Designing a nanobody against L-2,4-diaminobutyric acid acetyltransferase

The target is L-2,4-diaminobutyric acid acetyltransferase, a bacterial enzyme that helps make the protective solute ectoine. The binder is a nanobody of 118 residues. Numbering runs sequentially along each chain, without an antibody numbering scheme.

Target sequence, possibly one domain of the protein: MESKVAEGLQLREPVLDDGKAVHDLISNCPPLDLNSTYNYFLLCSHFSETCVVGDQDSTILAFLSAYRLPKSPETLFVWQVAVDSALRGHGMAGRMLEEVLARPACHGVRYIETTVSPSNTSSRRFFERYAEKRQLGWHEETFLAEEQFGGEGHESEVLFRVGPF

Starting nanobody: EVQLVESGGGLVQPGGSLRLSCTASGMIYDSFTMGWYRQAPGNQRELAATILSSGSTYYADSVKGRFTISRDKNTVYLQMNSLKPEDTAVYYCHLYYRDRGGSLLEYWGQGTQVTVSS

Predicted structure:
């Protein structure tokens, strides 16, 4: 049953009209920050070439948002990775990252960056394993301190960088 | 050693069709991307269409709805319908993949001329 669901899932670029469904997916994927629905419409349109949706029968079950850094275009910044609970344990995050890295829009990418909150151990472990499997170097540094969020209770963000490829 | 063998170019009238093919040999991996770039005289080489090992396809805006890329294992096809004079170019088969360490490896065919002229 689960393997047939994963096999029926199609990875593709999002389109503008996917924004609402992506928002709804994220809302069901703690501990991810839920951004505005408008934010997801913009990601799915303006950044479609570097984002991925997992679509099965018009249901969005996975999402990866990313963009190439404007000042350092060899770097792909991965913002959010969300996988519906029914698809977890099937390597979906890795499949989405491989899909986007194989696209023409990512032809010149040589580094992956992401930021993780210290408490988000699953995201950190994903990127660590990704680097280890490819025998790539990686490093981390503080990107944003808690104080910069103005007392919102938001954790610090640690920058995690993999590469070069 | 990876080699790309292209075929299918030629002269066609506006509104006509052509089908390009390209076969890759010497691949160790099944996970690679193939596609077609084109270059008109005096212009930069530009993407026309690409197909990932996952089956995902990507097209330049100028060819969407008219060109269809498809793939059977190591052979990629470009069906070109409703051809216009501005489609006149040398079409190059392109293959790339990322090796185990993530490094990009690329290969190009010799190119095949497509001419759309009355």

The site centers on the end of a target helix bearing Glu99 and Ala102, and the following loop, with Arg103, Pro104 and His107. The nanobody approaches it mainly with its CDR2 and CDR3 loops. All structures and outcomes here come from computation, and none has been checked in the lab. Each design is made from the current lead and compared with it, beginning with the starting nanobody.

What does L104N do in CDR3? The binder's Leu104 rests against the target's His107. Prediction: the design ranks lower. Asparagine hydrogen-bonds to the backbone of target His107 and Val109, but binder Tyr96 loses its packing and backbone hydrogen bond with target Ala102. The new polar contacts apparently do not repay that loss.

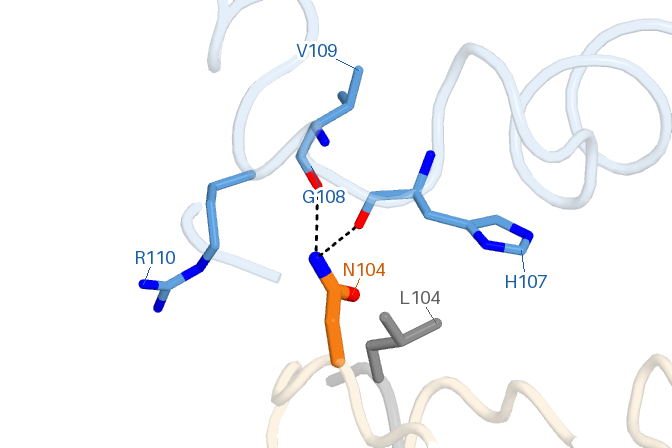
L104N beside target His107, Gly108, Val109 and Arg110, with the old side chain in gray, the new one in orange and target residues in blue. Each close-up shows one of several predicted models, with close polar atoms joined by dashes; the text follows the consensus of the predictions, so the two can differ.

How does S54A fare in CDR2? The binder's Ser54 hydrogen-bonds to the target's Glu99. Prediction: it underperforms in silico. Alanine only grazes Glu99. The mutation removes just a hydroxyl, which suggests that donating a hydrogen bond to this carboxylate is worthwhile.

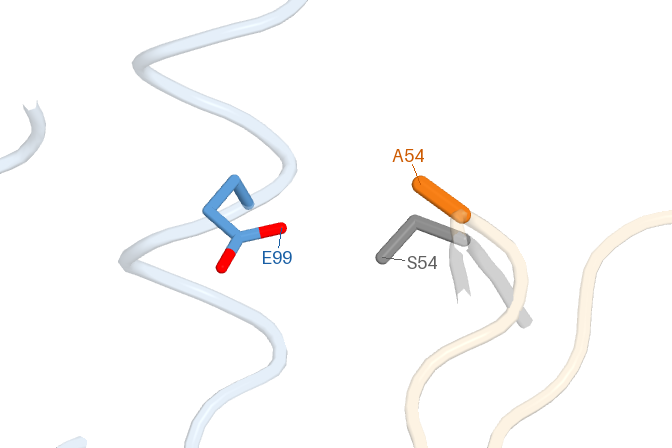
S54A next to the target's Glu99.

What happens with L52F? The binder's Leu52, also in CDR2, packs against the target's Ala102. Prediction: binding is computed to be much weaker. No reliable pose emerges, so there are no new contacts to read. Phenylalanine is still hydrophobic, but its rigid ring may fit poorly against the helix.

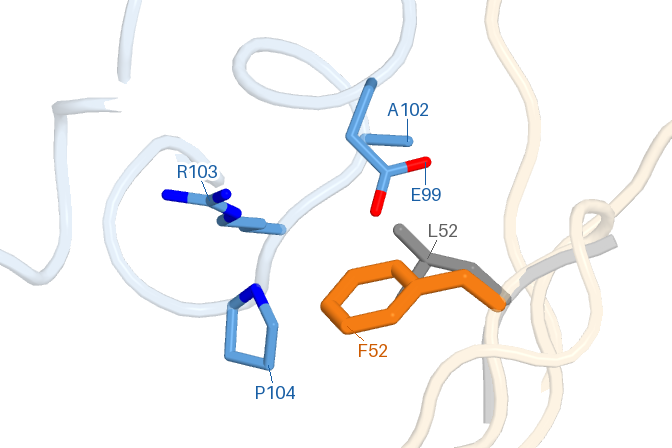
L52F, overlaid on the earlier pose, with target Glu99, Ala102, Arg103 and Pro104.

And L52T? This puts a smaller, partly polar residue in place of the leucine that meets target Ala102. Prediction: the design ranks far lower, again without a dependable pose. Threonine may be too short to supply the same nonpolar packing. Taken with phenylalanine, it suggests that shape matters here.

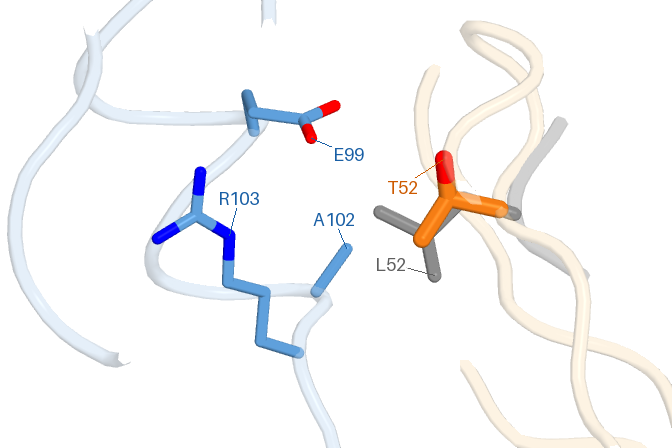
L52T near target Glu99, Ala102 and Arg103.

What is the effect of H94L? The binder's His94, at the base of CDR3, only brushes the target's His107. Prediction: the ranking is essentially unchanged, and the lead stays. Leucine makes equally little contact, so this position probably contributes little to the interface.

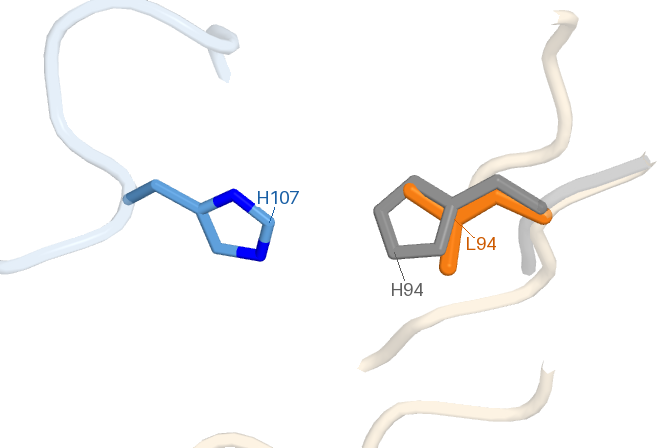
H94L and the target's His107.

How does the pair L52E+G101H do? Binder Leu52 lies against target Ala102, while Gly101 in CDR3 skims target Arg134, Leu136 and Phe165. Prediction: the combination is computed to be strongly unfavorable, and its placement is uncertain. A carboxylate would be a poor partner for alanine's methyl group and could be repelled by target Glu99, but the histidine may share the blame.

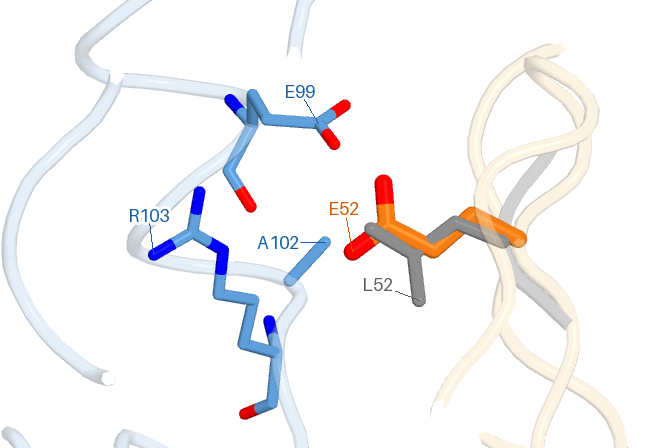
L52E, overlaid on the earlier pose, with target Glu99, Ala102 and Arg103.

What does S103R bring? The binder's Ser103, in CDR3, has only marginal contact with the target's Phe165. Prediction: this design outperforms the start in silico and becomes the current lead. The arginine also makes little contact with Phe165, so the contacts leave the gain unexplained.

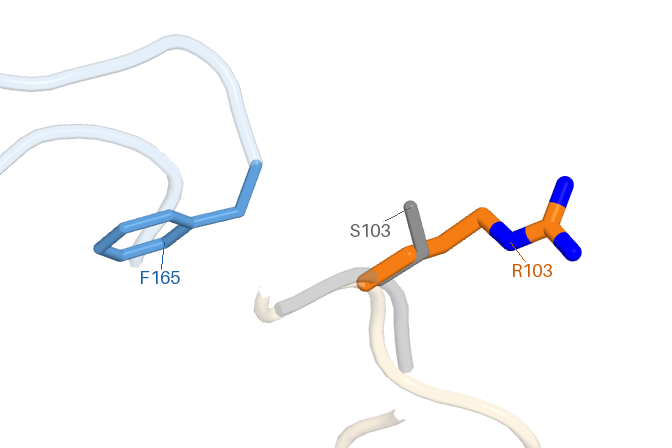
The binder's S103R beside the target's Phe165.

What about R98F+E106L, both in CDR3? Binder Arg98 hydrogen-bonds to the backbone of target Leu101, Cys106 and Val109, while binder Glu106 just reaches target His107. Prediction: the pair ranks far below the lead, with no trustworthy pose. Arginine suits exposed backbone carbonyls, and phenylalanine has no donor to offer them. That is a plausible cause, though neither mutation is tried alone.

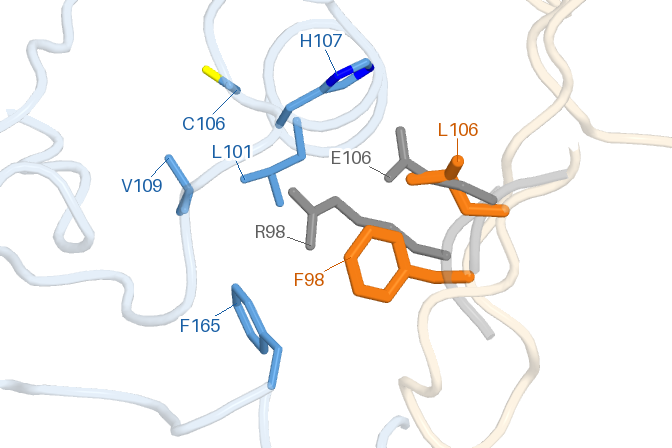
R98F+E106L, overlaid on the earlier pose, with target Leu101, Cys106, His107, Val109 and Phe165.

How does L52T behave alongside S103R? In the current lead, binder Leu52 packs against both Ala102 and Arg103 of the target. Prediction: modelled binding is far weaker, and the pose is again unresolved. The repeat result supports the idea that leucine's nonpolar reach matters in either background.

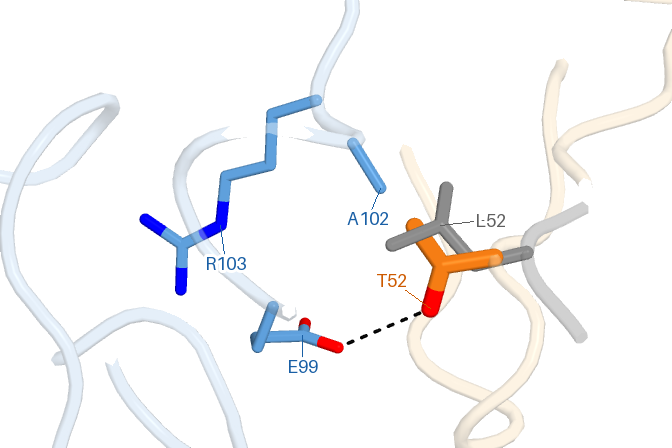
L52T with target Glu99, Ala102 and Arg103.

What follows from G102D? The binder's Gly102, in CDR3, lightly touches the target's Phe165. Prediction: it underperforms by a wide margin in silico. Aspartate only skims target Pro164 and Phe165, but contacts shift elsewhere. Binder Tyr58 gains a hydrogen bond to target Glu99, and binder Arg98 packs on Phe165. Meanwhile, binder Ser56 and Tyr96 lose their hydrogen bonds to the target's Leu11 backbone and His107, respectively. Glycine may permit a loop shape that aspartate disfavors.

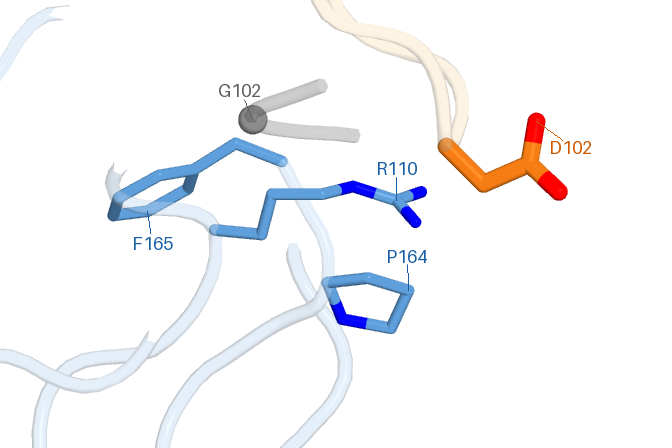
G102D with target Arg110, Pro164 and Phe165, the old binder overlaid on the new pose.

How does Y58W+L104S compare? Binder Tyr58, in CDR2, packs against target Glu13, Arg103 and Pro104 and hydrogen-bonds to that arginine. Binder Leu104 leans on target His107. Prediction: the design ranks much lower and cannot be placed reliably. Tryptophan is bulkier and lacks tyrosine's hydroxyl, while serine gives up leucine's hydrophobic surface. Either could be responsible.

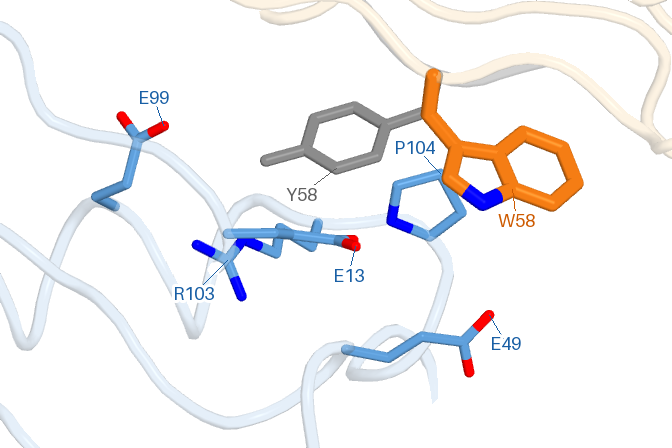
Y58W, overlaid on the earlier pose, with target Glu13, Glu49, Glu99, Arg103 and Pro104.

What does Y58R do by itself? It replaces the same tyrosine, which lies against target Glu13, Arg103 and Pro104. Prediction: the mutation is computed to be highly unfavorable, and no convincing pose appears. Arginine could in principle pair with Glu13, but it removes the ring and brings positive charge toward target Arg103. This patch seems to prefer a neutral ring with a polar tip.

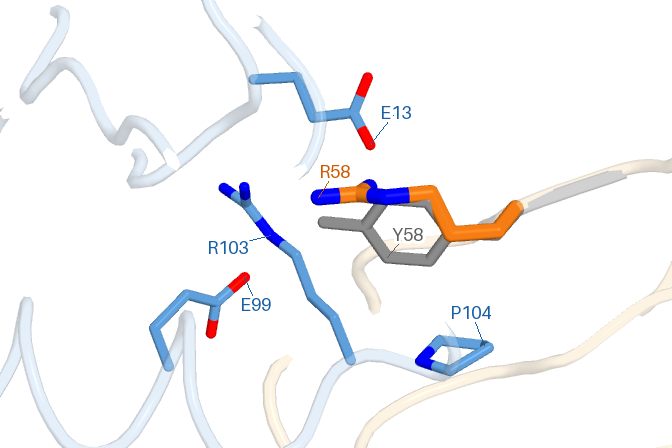
Y58R, overlaid on the earlier pose, with target Glu13, Glu99, Arg103 and Pro104.

Where does T33A+R100E land? Binder Thr33, in CDR1, grazes target Ala102, and binder Arg100, in CDR3, grazes target Lys133 and Arg134. Prediction: the design ranks higher, and both mutations are carried forward. Ala33 still touches Ala102 only lightly, and Glu100 just reaches target Gln135. Binder Phe32 now packs on target Glu98, Leu101 and Ala102. Binder Tyr96 loses its hydrogen bonds to target Ala102 and His107, and binder Arg98 loses its bond to the target's Leu101 backbone. A smaller residue at 33 may let CDR1 settle closer, and the charge reversal may ease repulsion from the basic patch, but the two effects cannot be separated.

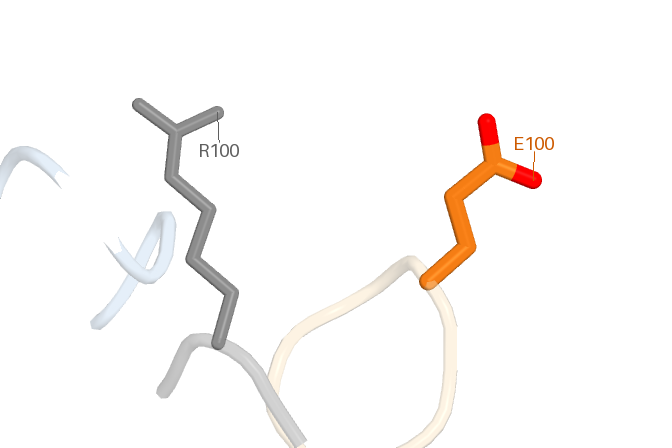
R100E, with the old binder overlaid on the new pose and no target residue near enough to draw.

What comes of S54F+S56I? Both of these CDR2 serines hydrogen-bond to the target's Glu99. Prediction: computed binding is much weaker, with no credible pose. Bulky nonpolar side chains would crowd the carboxylate while removing its partners. This fits the S54A result, although the share due to each mutation is unknown.

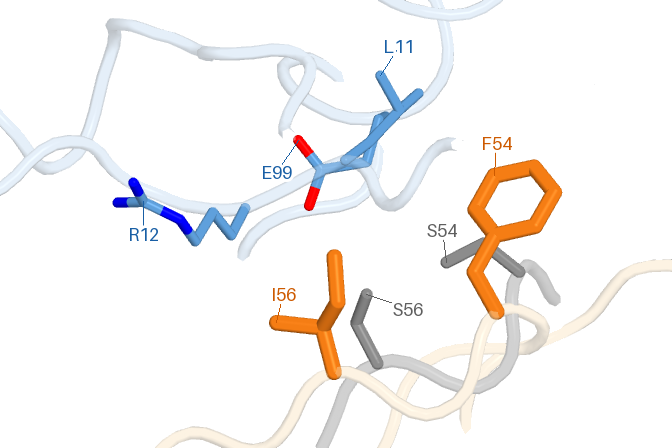
S54F+S56I near target Leu11, Arg12 and Glu99.

How does F32L fare in CDR1? The binder's Phe32 now lies across target Glu98, Leu101 and Ala102. Prediction: the design outperforms the current lead in silico and replaces it. Leucine keeps the packing on Leu101 and Ala102 but no longer packs on Glu98. It may cover the nonpolar part of the helix without crowding the charged neighbor.

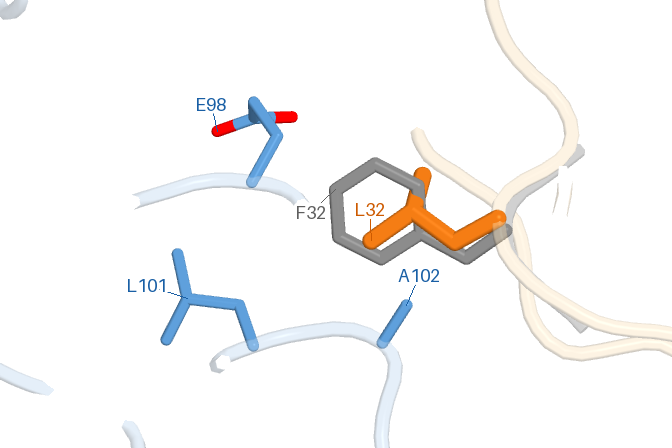
F32L with target Glu98, Leu101 and Ala102.

What is the effect of T50W? The binder's Thr50, in CDR2, sits against the target's Pro104. Prediction: it ranks far lower. Tryptophan keeps that contact and adds a hydrogen bond to the target's Ala102 backbone. Binder Leu52 gains packing on target Glu99, but binder Leu32 loses its packing on Ala102. The large ring probably shifts the surrounding fit, at a cost that the added contacts do not cover.

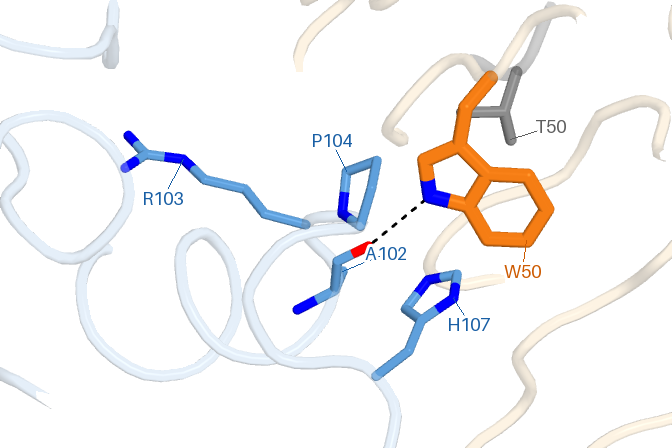
T50W with target Ala102, Arg103, Pro104 and His107.

What happens with G101D? The binder's Gly101 lies at the fringe of target Arg134, Gln135 and Leu136. Prediction: it ranks about level with the lead and is not kept. Aspartate stays just as peripheral and forms no salt bridge with Arg134. This glycine appears more tolerant than its neighbor at 102.

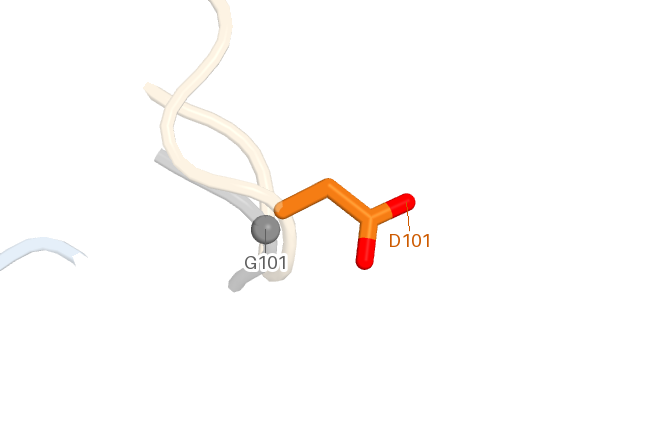
G101D, with no target residue near enough to draw.

How does L52T+Y96K do? Binder Leu52 packs on target Ala102 and Arg103, and binder Tyr96, in CDR3, on target Ala102 and His107. Prediction: the pair is computed to be strongly unfavorable. Thr52 hydrogen-bonds to target Glu99 and packs on it and Ala102, but loses Arg103. Lys96 hydrogen-bonds to the target's Leu101 backbone and keeps Ala102, but loses His107. Elsewhere, binder Ala33 gains packing on Ala102 and binder Glu106 a hydrogen bond to His107, while binder Tyr58 loses one to target Glu13. The lost packing may outweigh these gains. Since L52T fares poorly alone, the lysine's own effect remains unclear.

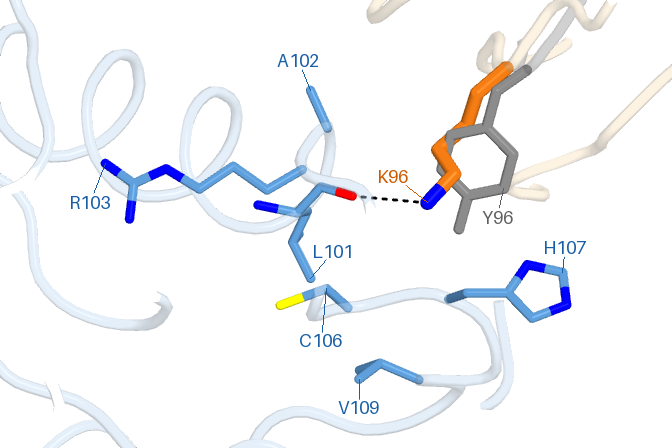
Y96K with target Leu101, Ala102, Arg103, Cys106, His107 and Val109.

The best design overall is F32L+T33A+R100E+S103R. It ranks far above the starting nanobody, and its interface is predicted with confidence.

Final nanobody: EVQLVESGGGLVQPGGSLRLSCTASGMIYDSLAMGWYRQAPGNQRELAATILSSGSTYYADSVKGRFTISRDKNTVYLQMNSLKPEDTAVYYCHLYYRDEGGRLLEYWGQGTQVTVSS

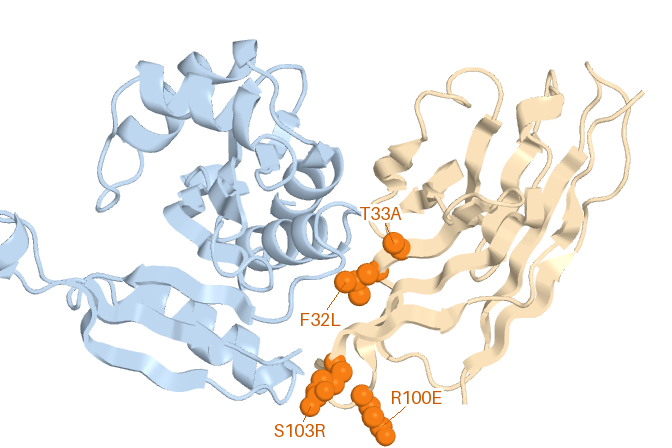
The final complex, with the target in pale blue, the binder in pale orange and side chains that differ from the start as orange spheres.

For this target, the predictions favor medium-sized nonpolar side chains against the end of the helix: binder Leu32 on target Leu101 and Ala102, and binder Leu52 on target Ala102 and Arg103. They favor small hydroxyl donors at binder positions 54 and 56 for target Glu99, and a compact threonine at 50 against target Pro104. Binder Tyr58 supplies a ring and hydrogen bonds for target Glu13 and Arg103, and Tyr96 packs on target Ala102 and His107.

In CDR3, the final model has Arg98 forming a salt bridge with target Glu98, and the binder's Arg103 and Leu104 packing on target Phe165. Some like charges remain close, with unknown effect: binder Asp30 and target Glu98, binder Arg98 and target Arg134, and binder Arg103 and target Arg110.

The predictions argue against large rings at binder positions 50 and 52, threonine at 52, arginine at 58, aspartate at 102, asparagine at 104 and stripping the hydroxyls that face Glu99. They favor preserving the fit around the helix over adding hydrogen bonds that disturb it.